A binder for the HxlR family transcriptional regulator of Paenibacillus had to solve a problem of mixed chemistry. The helices at this site presented leucine, methionine and aromatic side chains, which favor burial, close to charged side chains and backbone groups, which need water or a polar partner.

The target sequence was: MTTAKSSNNYIPKTPLTIECNVEKTLEVLGGKWAFLVLRELFDGTQRFGALQRKITNVSPRALTSTLRHLEEHGVLERHVFPTVPVTVEYSLTPKGEDLHQILKEMKLWSAKWT

The starting design, a minibinder of 75 residues in three helices, was: DEDEVDELEDQMVKLMLQLMRTILRAARNGGDKADLRELRRLKAEFKRKYAEVQAFGDNPLADALFDFFADIFGQ

Computed backbone of the complex, before any changes:
């Protein structure tokens, strides 16, 4: 039945109504490891070693490439602190936090309507 | 074969992106019957691809991708 498709539940007032920007943002998820790196950063700032331990079987090269890719797209940022030894941390940008919100809305819509 | 598993993993990622695009289209179009049918088709295909990967043995990447899929789309 298609009569329910006009309800307010199908077109929320959140980022899901911004089709063009959302599709461009989803392009950052095109690599194997991007989903998994983002998922870990949704829990807050992470160090390289922590990401490597949490993402089973990711090589240092693959993780570095994925982090660079996400940084280049403005989804995460890299912070270097002058500790001994040097501390490098990764955290979501406001764009990356908006991507997290988009995924939450997909989950809610999917749970309700599929 | 390493190349075959790598291709299946790439296909799982591609299907995940297609699912996300389809759910966004479904939400925009009010849950149109064709979009919901496509979502069901893509979910089934993702699960089939995962099963194909599992036939090659343990694959933590595929397991993590499946967990991500299940969290967002339900099994």
């Amino acid at each position: 039945m298609t009569t329910a498709k006009s309800s307010n539940n199908y077109i929320p007032k959140t980022p899901l109504t911004i089709e063009c920007n959302v599709e461009k943002t989803l392009e950052v998820l095109g690599g194997k490891w991007a989903f998994l790196v983002l998922r870990e950063l949704f829990d807050g700032t992470q160090r390289f070693g922590a990401l490597q331990r949490k993402i089973t079987n990711v090589s240092p090269r693959a993780l570095t490439s994925t982090l660079r890719h996400l940084e280049e797209h403005g989804v995460l940022e890299r912070h270097v602190f002058p500790t001994v030894p040097v501390t490098v941390e990764y955290s979501l940008t406001p764009k990356g936090e908006d991507l997290h919100q988009i995924l939450k809305e997909m989950k809610l819509w999917s749970a309700k309507w599929t | 074969d390493e190349d075959e598993v790598d291709e299946l993993e790439d296909q799982m990622v591609k299907l995940m992106l297609q699912l996300m695009r389809t759910i966004l289209r479904a939400a925009r179009n009010g849950g149109d019957k064709a979009d919901l049918r496509e979502l069901r088709r893509l979910k089934a295909e993702f699960k089939r691809k995962y099963a194909e990967v599992q036939a090659f043995g343990d694959n933590p990447l595929a397991d993590a991708l499946f967990d991500f899929f299940a969290d967002i789309f339900g099994q």

Every gain, loss and tie described here, like every structure, was estimated by computation and not measured. Each mutant was made from, and compared with, the best design so far, called the baseline.

The first mutant had tyrosine in place of Phe68 and lysine in place of Ile72, both in the binder's third helix. Phe68 had rested on target Phe35 and Arg39, while Ile72 had only grazed the target helix around Met106. The mutant was a poorer predicted binder. Tyr68 kept Phe35 but lost Arg39, and Lys72 lay against target Lys107. Pairing like charges may have been costly, although the two changes could not be judged separately.

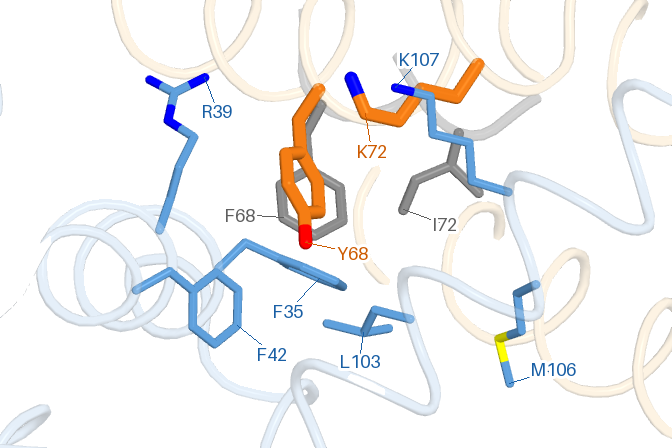
Tyrosine in place of Phe68 and lysine in place of Ile72 near target Phe35, Arg39 and Lys107, with old side chains gray, new ones orange and target residues blue. Each close-up shows one of several predicted models, with close polar atoms joined by dashes; the discussion ignores those that don't recur across predictions.

Next came tryptophan in place of Leu17 and glutamine in place of Asp71. Leu17, in the first helix, had touched target Leu29 and Phe35, and Asp71 had formed a salt bridge with target Lys107. This pair came out far behind in the prediction. Trp17 left the leucine's partners for target Glu27 and a hydrogen bond to the backbone of Leu26, while Gln71 scarcely reached Lys107. Either the displaced hydrophobic contact or the missing charge pair could have been responsible.

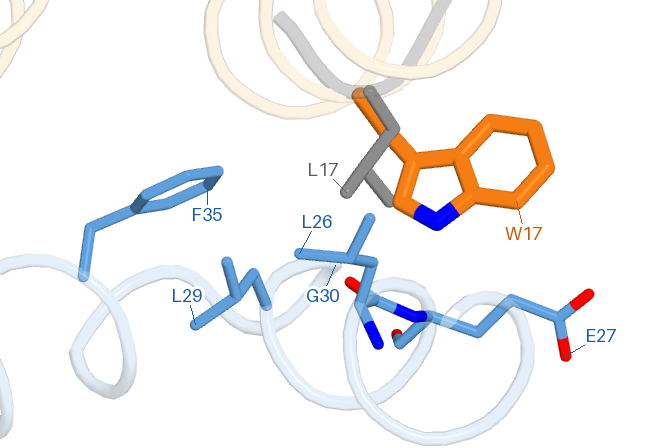
Tryptophan in place of Leu17, with target Leu26, Glu27, Leu29 and Phe35.

The third mutant combined tyrosine in place of Leu24, lysine in place of Gly30 and leucine in place of Phe73. Leu24 had sat against target Val22 and Met106, Gly30 lay in a loop with no lasting partner, and Phe73 had made a backbone hydrogen bond to target Ser110. The changes were predicted to destabilize the complex. Tyr24 exchanged Met106 for target Leu16, Lys30 found no partner, and the bond to Ser110 disappeared, suggesting a looser hold on that target helix.

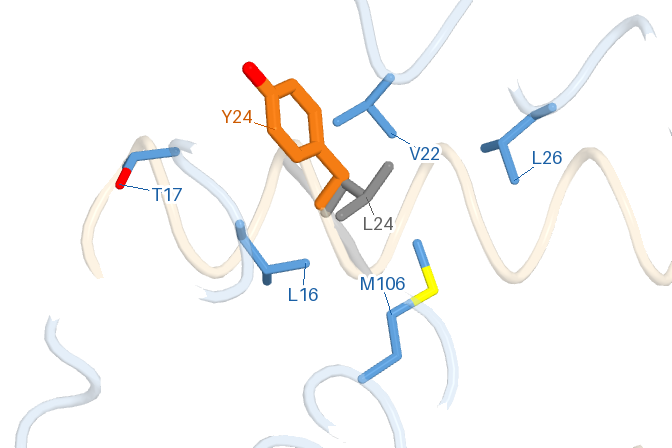
Tyrosine in place of Leu24, with target Leu16, Val22 and Met106.

Phenylalanine in place of Leu17 was then tried alone, again replacing the side chain that met target Leu29 and Phe35. The prediction put it behind the baseline. The ring retained Phe35 and reached target Leu26 and Gly30, but lost Leu29. Together with the tryptophan mutant, this suggested that a rigid aromatic group fitted this position poorly.

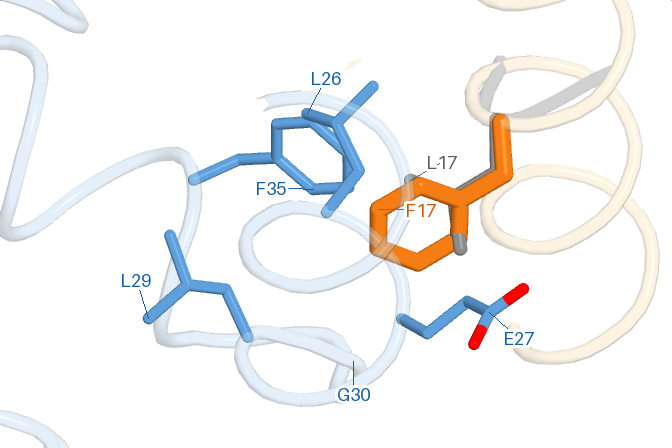
Phenylalanine in place of Leu17, with target Leu26, Leu29, Gly30 and Phe35.

Threonine in place of Leu61 altered a residue early in the third helix that had leaned on target Lys32 and Trp33. This mutant was a better predicted binder and became the baseline. Thr61 kept only Trp33, while binder Leu65 moved from target Phe35 to Lys32 and binder Val13 gained target Gly31. The salt bridge from binder Asp10 to Lys32 was lost. A smaller, polar side chain probably let the neighboring residues settle more comfortably.

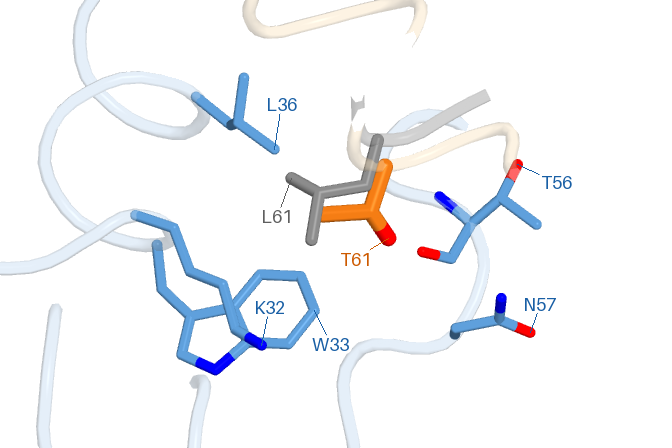
Threonine in place of Leu61, with target Lys32, Trp33 and Thr56.

The sixth mutant carried glutamine in place of Glu9, lysine in place of Leu17 and glutamine in place of Asp67. Glu9 had formed a salt bridge with target Lys32, Leu17 had contacted target Leu29 and Phe35, and Asp67 had brushed target Arg39. The set came out ahead in the prediction, and all three changes entered the baseline. Gln9 hydrogen-bonded to Lys32, and Gln67 remained at the fringe of Arg39. Lys17 lay along target Leu26, Gly30 and Phe35 and hydrogen-bonded to the Gly30 backbone. Its flexible hydrocarbon stem and polar tip plausibly suited this mixed surface, though its contribution was not isolated.

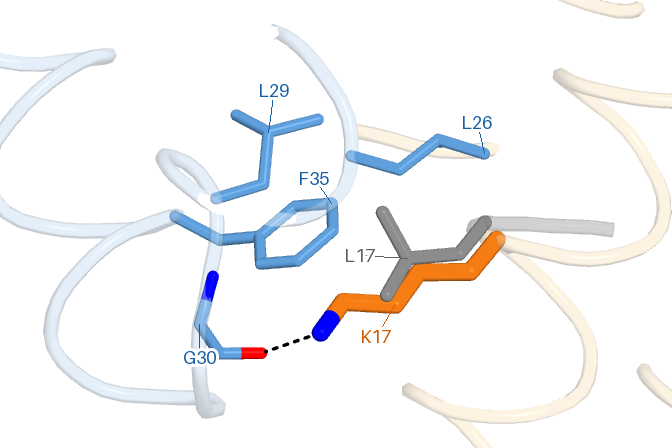
Lysine in place of Leu17, with target Leu26, Gly30 and Phe35.

Isoleucine in place of Lys17 followed, with lysine in place of Arg28 and alanine in place of Leu39. Lys17 had held the backbone of target Gly30, whereas Arg28 had only skimmed target Pro15, and Leu39 target Trp109 and Thr114. The result was a poorer predicted binder. Ile17 touched target Leu29 and Phe35, as leucine once had, but its side chain could offer no hydrogen bond. Lys28 and Ala39 stayed peripheral, and binder Arg21 lost its salt bridge to target Glu23. The lost polar contacts were a likely cause.

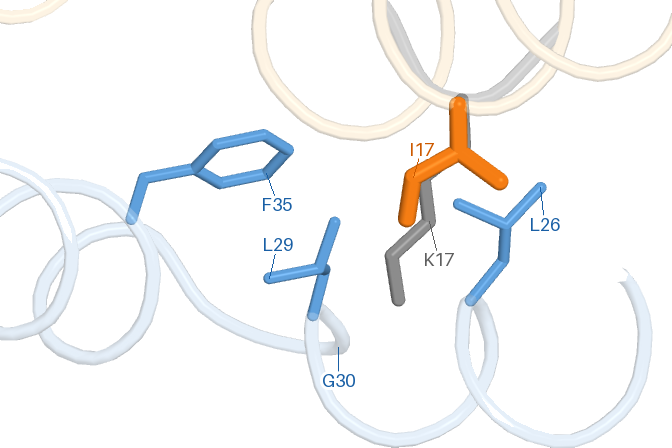
Isoleucine in place of Lys17, with target Leu29, Gly30 and Phe35.

Another mutant had phenylalanine in place of Leu24 and isoleucine in place of Leu36. Leu24 had contacted target Leu16, Val22 and Met106, and binder Leu36, in the second helix, had contacted target Trp109. Predicted binding was essentially unchanged, so the baseline stood. Phe24 lay among target Ile18, Val22, Ile102 and Met106, and Ile36 stayed on Trp109. One set of hydrophobic contacts had apparently replaced another of similar worth.

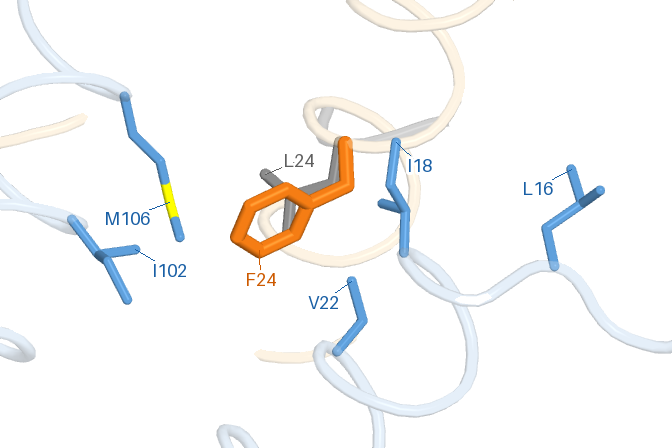
Phenylalanine in place of Leu24, with target Ile18, Val22, Ile102 and Met106.

The second helix then received lysine in place of Leu36 and proline in place of Leu39. The former leucine had rested on target Trp109, while the latter had hardly reached Trp109 and Thr114. The mutant came out level in the prediction and was not kept. Lys36 met target Trp113, and Pro39 met Thr114. Since proline usually disturbs a helix, the tie suggested that this edge of the interface was forgiving.

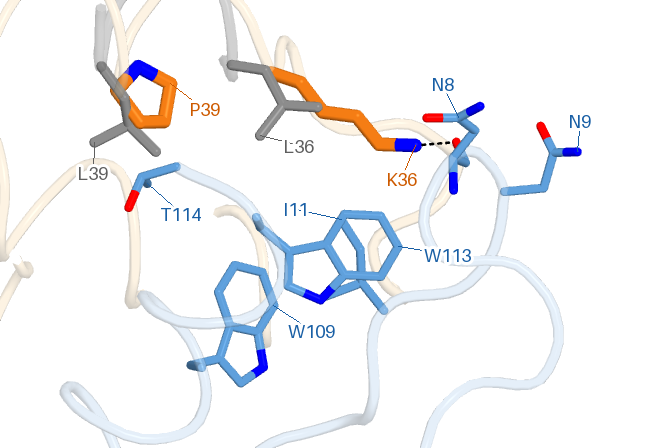
Lysine in place of Leu36 and proline in place of Leu39, with target Trp109, Trp113 and Thr114.

The tenth mutant had threonine in place of Val13, alanine in place of Leu24 and leucine in place of Phe73. On the target, Val13 had covered Gly31, Lys32 and Phe35, Leu24 had spanned Leu16, Val22 and Met106, and Phe73 had bonded to Ser110. Together they were predicted to destabilize the complex. Thr13 lost Lys32, Ala24 reached only Val22, and the Ser110 bond again vanished. Reduced hydrophobic burial was a reasonable explanation, although the change at position 73 may have shared the blame.

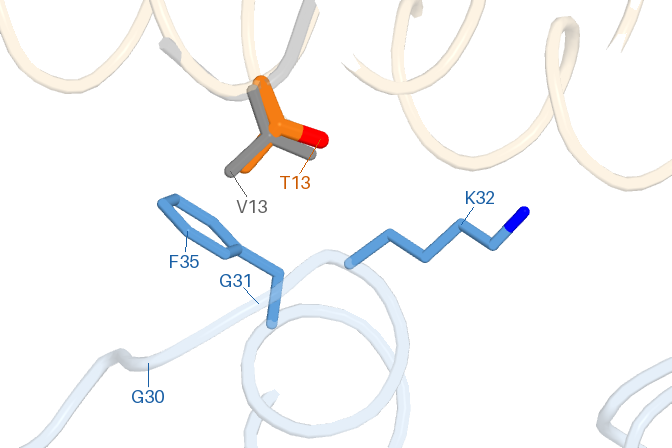
Threonine in place of Val13, with target Gly31, Lys32 and Phe35.

Arginine in place of Thr61 was a single change. In this baseline the threonine touched target Trp33 and hydrogen-bonded to the backbone of target Thr56. The mutant was a much poorer predicted binder. Arg61 still met Trp33 but brought its positive charge close to target Lys32, and the hydrogen bonds from binder Gln9 and Lys17 were lost. Repulsion and bulk probably unsettled the surrounding network, consistent with threonine's earlier advantage over the larger leucine.

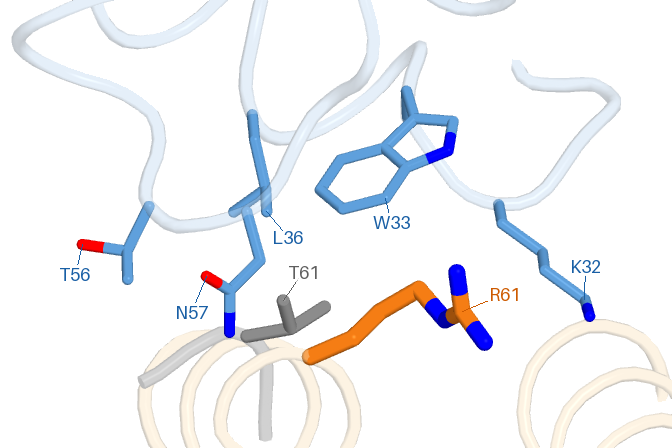
Arginine in place of Thr61, with target Lys32, Trp33 and Thr56.

Leucine in place of Met20 was combined with methionine in place of Leu36 and phenylalanine in place of Ile72. Met20, midway along the first helix, had nestled among target Leu26, Leu29, Phe35 and Met106. Binder Leu36 had touched target Trp109, and Ile72 target Met106. In the prediction this mutant fell far behind. Leu20 gained target Leu103 but lost Leu29 and Phe35, Met36 shifted to target Thr114, and Phe72 left Met106 for Leu103 and Lys107. Branched leucine may have lacked the reach of methionine, but the other changes could also have mattered.

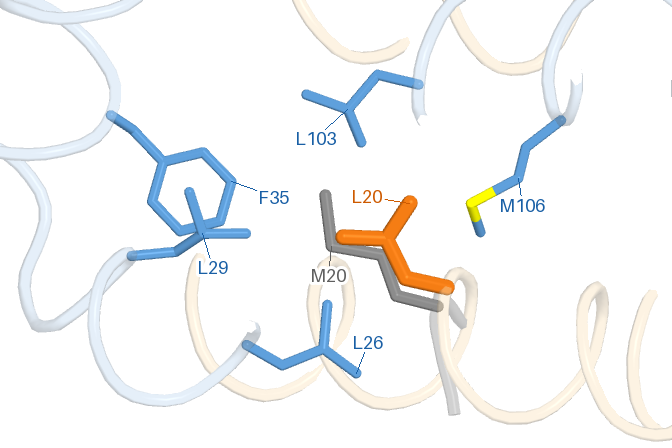
Leucine in place of Met20, with target Leu26, Leu29, Phe35, Leu103 and Met106.

The next mutant had alanine in place of Val13 and threonine in place of Phe68. Both old residues had touched target Phe35, with Val13 also on Gly31 and Lys32, and Phe68 on Arg39. The predicted effect was about neutral, and the baseline was retained. Ala13 kept Lys32 and Phe35, while Thr68 kept only Arg39. New contacts elsewhere, including a restored salt bridge from binder Asp10 to Lys32, may have offset the losses.

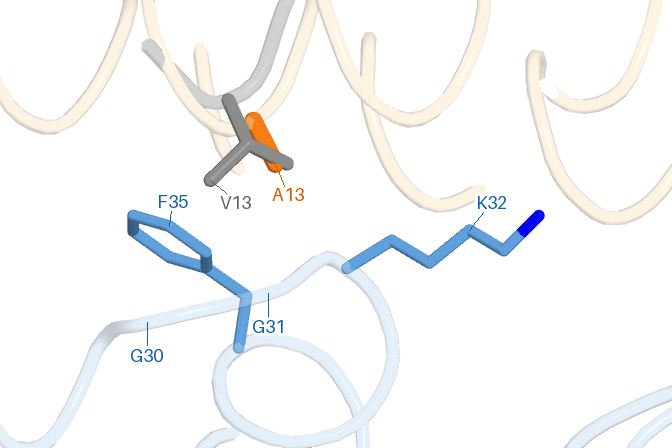
Alanine in place of Val13, with target Gly31, Lys32 and Phe35.

Isoleucine in place of Ala27 came with glutamate in place of both Pro60 and Leu65. Ala27 had faced target Leu16 and Trp109, Pro60 target Thr56, and Leu65 target Lys32 and Leu36. These changes were predicted to destabilize the complex greatly. No reliable bound arrangement emerged, so new contacts could not be assigned. Burying a carboxylate beside target Leu36 was one possible penalty, and crowding at Trp109 another.

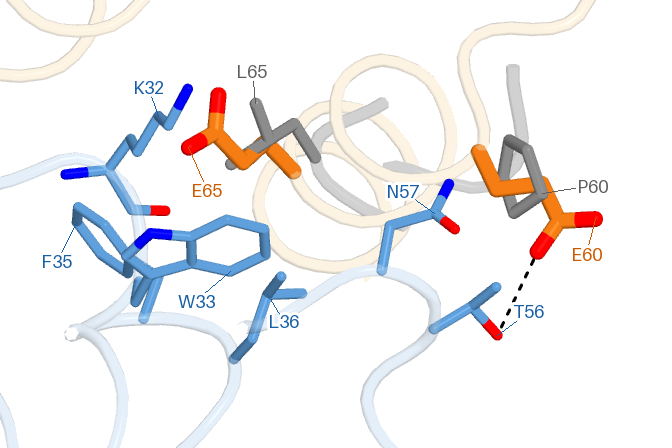
Glutamate in place of Pro60 and Leu65, with target Lys32, Leu36 and Thr56.

The fifteenth mutant carried lysine in place of Ile23, glutamate in place of Leu24 and tryptophan in place of Leu36. Ile23 had lain on target Met106, Trp109 and Ser110, Leu24 on target Leu16, Val22 and Met106, and binder Leu36 on Trp109. It was a far poorer predicted binder, and its position on the target was left uncertain. Charges at positions 23 and 24 would presumably have had to shed water against a largely nonpolar patch.

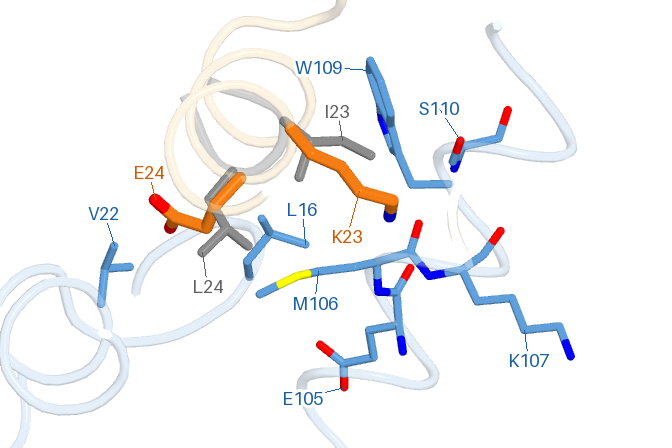
Lysine in place of Ile23 and glutamate in place of Leu24, overlaid on the baseline's pose near target Val22, Met106 and Trp109.

Phenylalanine in place of Leu24 returned, now with glycine in place of Ala64 and threonine in place of Ile72. Leu24 and Ile72 had both touched target Met106, and Ala64 had sat against target Leu36. The combination came out far behind in the prediction and could not be placed on the target with confidence. With no contacts to explain the result, one possibility was that glycine both removed a useful methyl group and loosened the third helix.

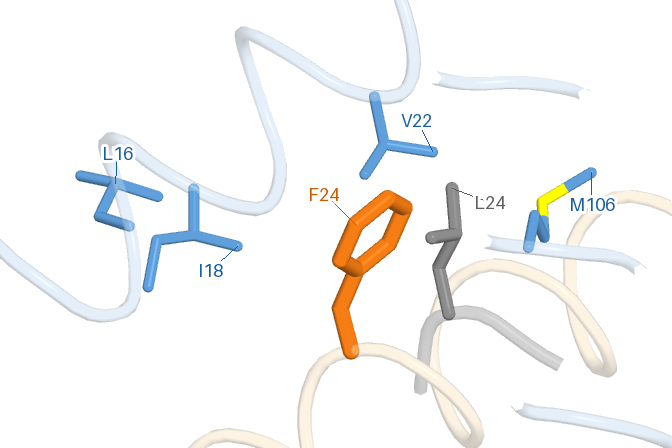
Phenylalanine in place of Leu24, with target Leu16, Ile18, Val22 and Met106.

Phenylalanine in place of Leu24 was also tried by itself, at the patch formed by target Leu16, Val22 and Met106. The prediction was roughly a tie, leaving the baseline as it was. The ring kept those partners and added target Cys20 and Ile102, while binder Ile23 lost target Ser110. The patch seemed to have room for a larger hydrophobic group without rewarding it.

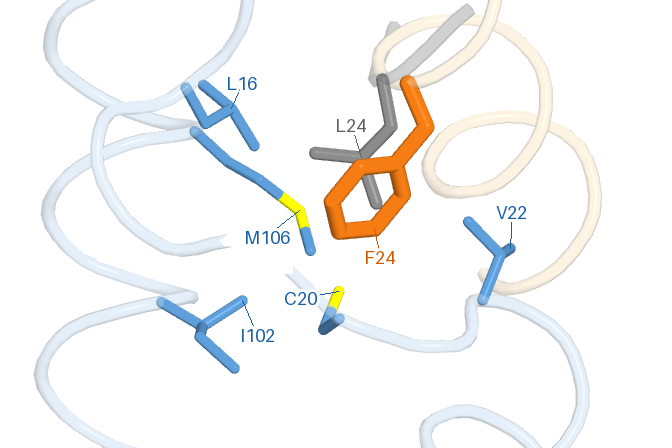
Phenylalanine in place of Leu24, with target Leu16, Cys20, Val22, Ile102 and Met106.

Arginine in place of Leu65 altered the third-helix residue that had lain against target Lys32 and Leu36. This change alone was predicted to destabilize the complex severely, and no dependable binding geometry remained. Because the mutant containing glutamate here had fared similarly, the position probably needed a nonpolar side chain, with repulsion from Lys32 a possible further cost for arginine.

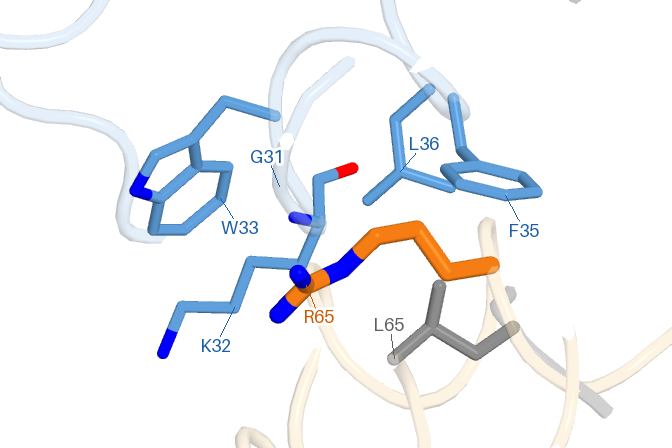
Arginine in place of Leu65, overlaid on the baseline's pose near target Lys32, Phe35 and Leu36.

Valine in place of Ala70 was paired with threonine in place of Ile72. Ala70 had made no lasting contact with the target, while Ile72 had touched target Met106. The pair was predicted to stabilize the complex and was kept. Thr72 retained Met106, and its backbone hydrogen-bonded to that of target Lys107. Val70 still had no target partner, so threonine was the more obvious contributor, though valine may have acted within the binder. The result also strengthened the suspicion that Gly64 had harmed the earlier mutant containing Thr72.

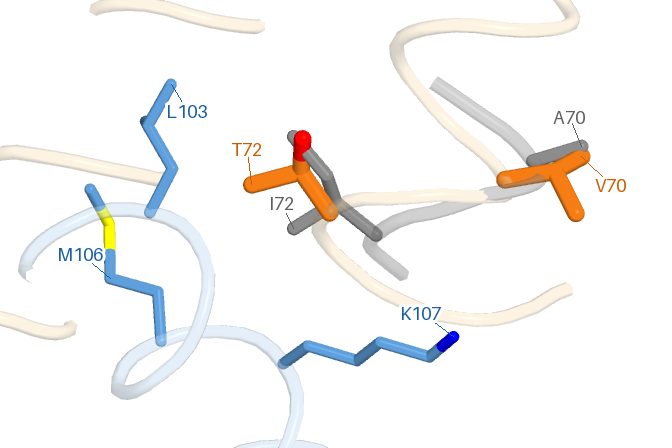
Valine in place of Ala70 and threonine in place of Ile72, with target Leu103, Met106 and Lys107.

This mutant was the best design overall, carrying Gln9, Lys17, Thr61, Gln67, Val70 and Thr72. It was a far better predicted binder than the starting design, and its interface was modelled with confidence.

Its sequence was: DEDEVDELQDQMVKLMKQLMRTILRAARNGGDKADLRELRRLKAEFKRKYAEVQAFGDNPTADALFQFFVDTFGQ

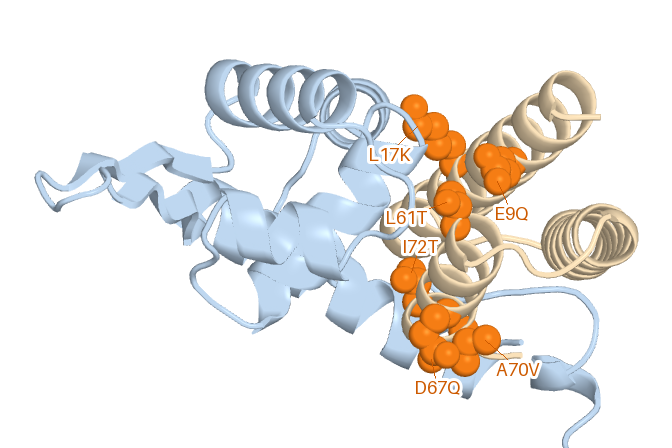
The whole final complex, with the target pale blue, the binder pale orange and the side chains that differ from the start as orange spheres.

For this target, the predictions favored a hydrophobic center bordered by well-placed polar groups. In the binder's first helix, Val13, Met16 and Met20 covered target Phe35, while Met20, Ile23, Leu24 and Ala27 extended the nonpolar face across target Leu26, Val22, Met106 and Trp109. Flexible methionine appeared to suit position 20, and either leucine or phenylalanine served at 24. From the third helix, Ala64 and Leu65 covered target Leu36, and Phe68 lay on Phe35 and Arg39.

Around that center, the clearest predicted preference was for small, polar threonine at binder position 61. Lysine at 17 and threonine at 72, both hydrogen-bonded to the target backbone, and glutamine at 9, bonded to target Lys32, were favored in combination with other changes. The predictions argued against aromatic rings at 17 and against arginine at 61 or 65, beside Lys32. Less directly, they also argued against charges at 23 and 24, glutamate at 65, glycine at 64 and leucine at 73.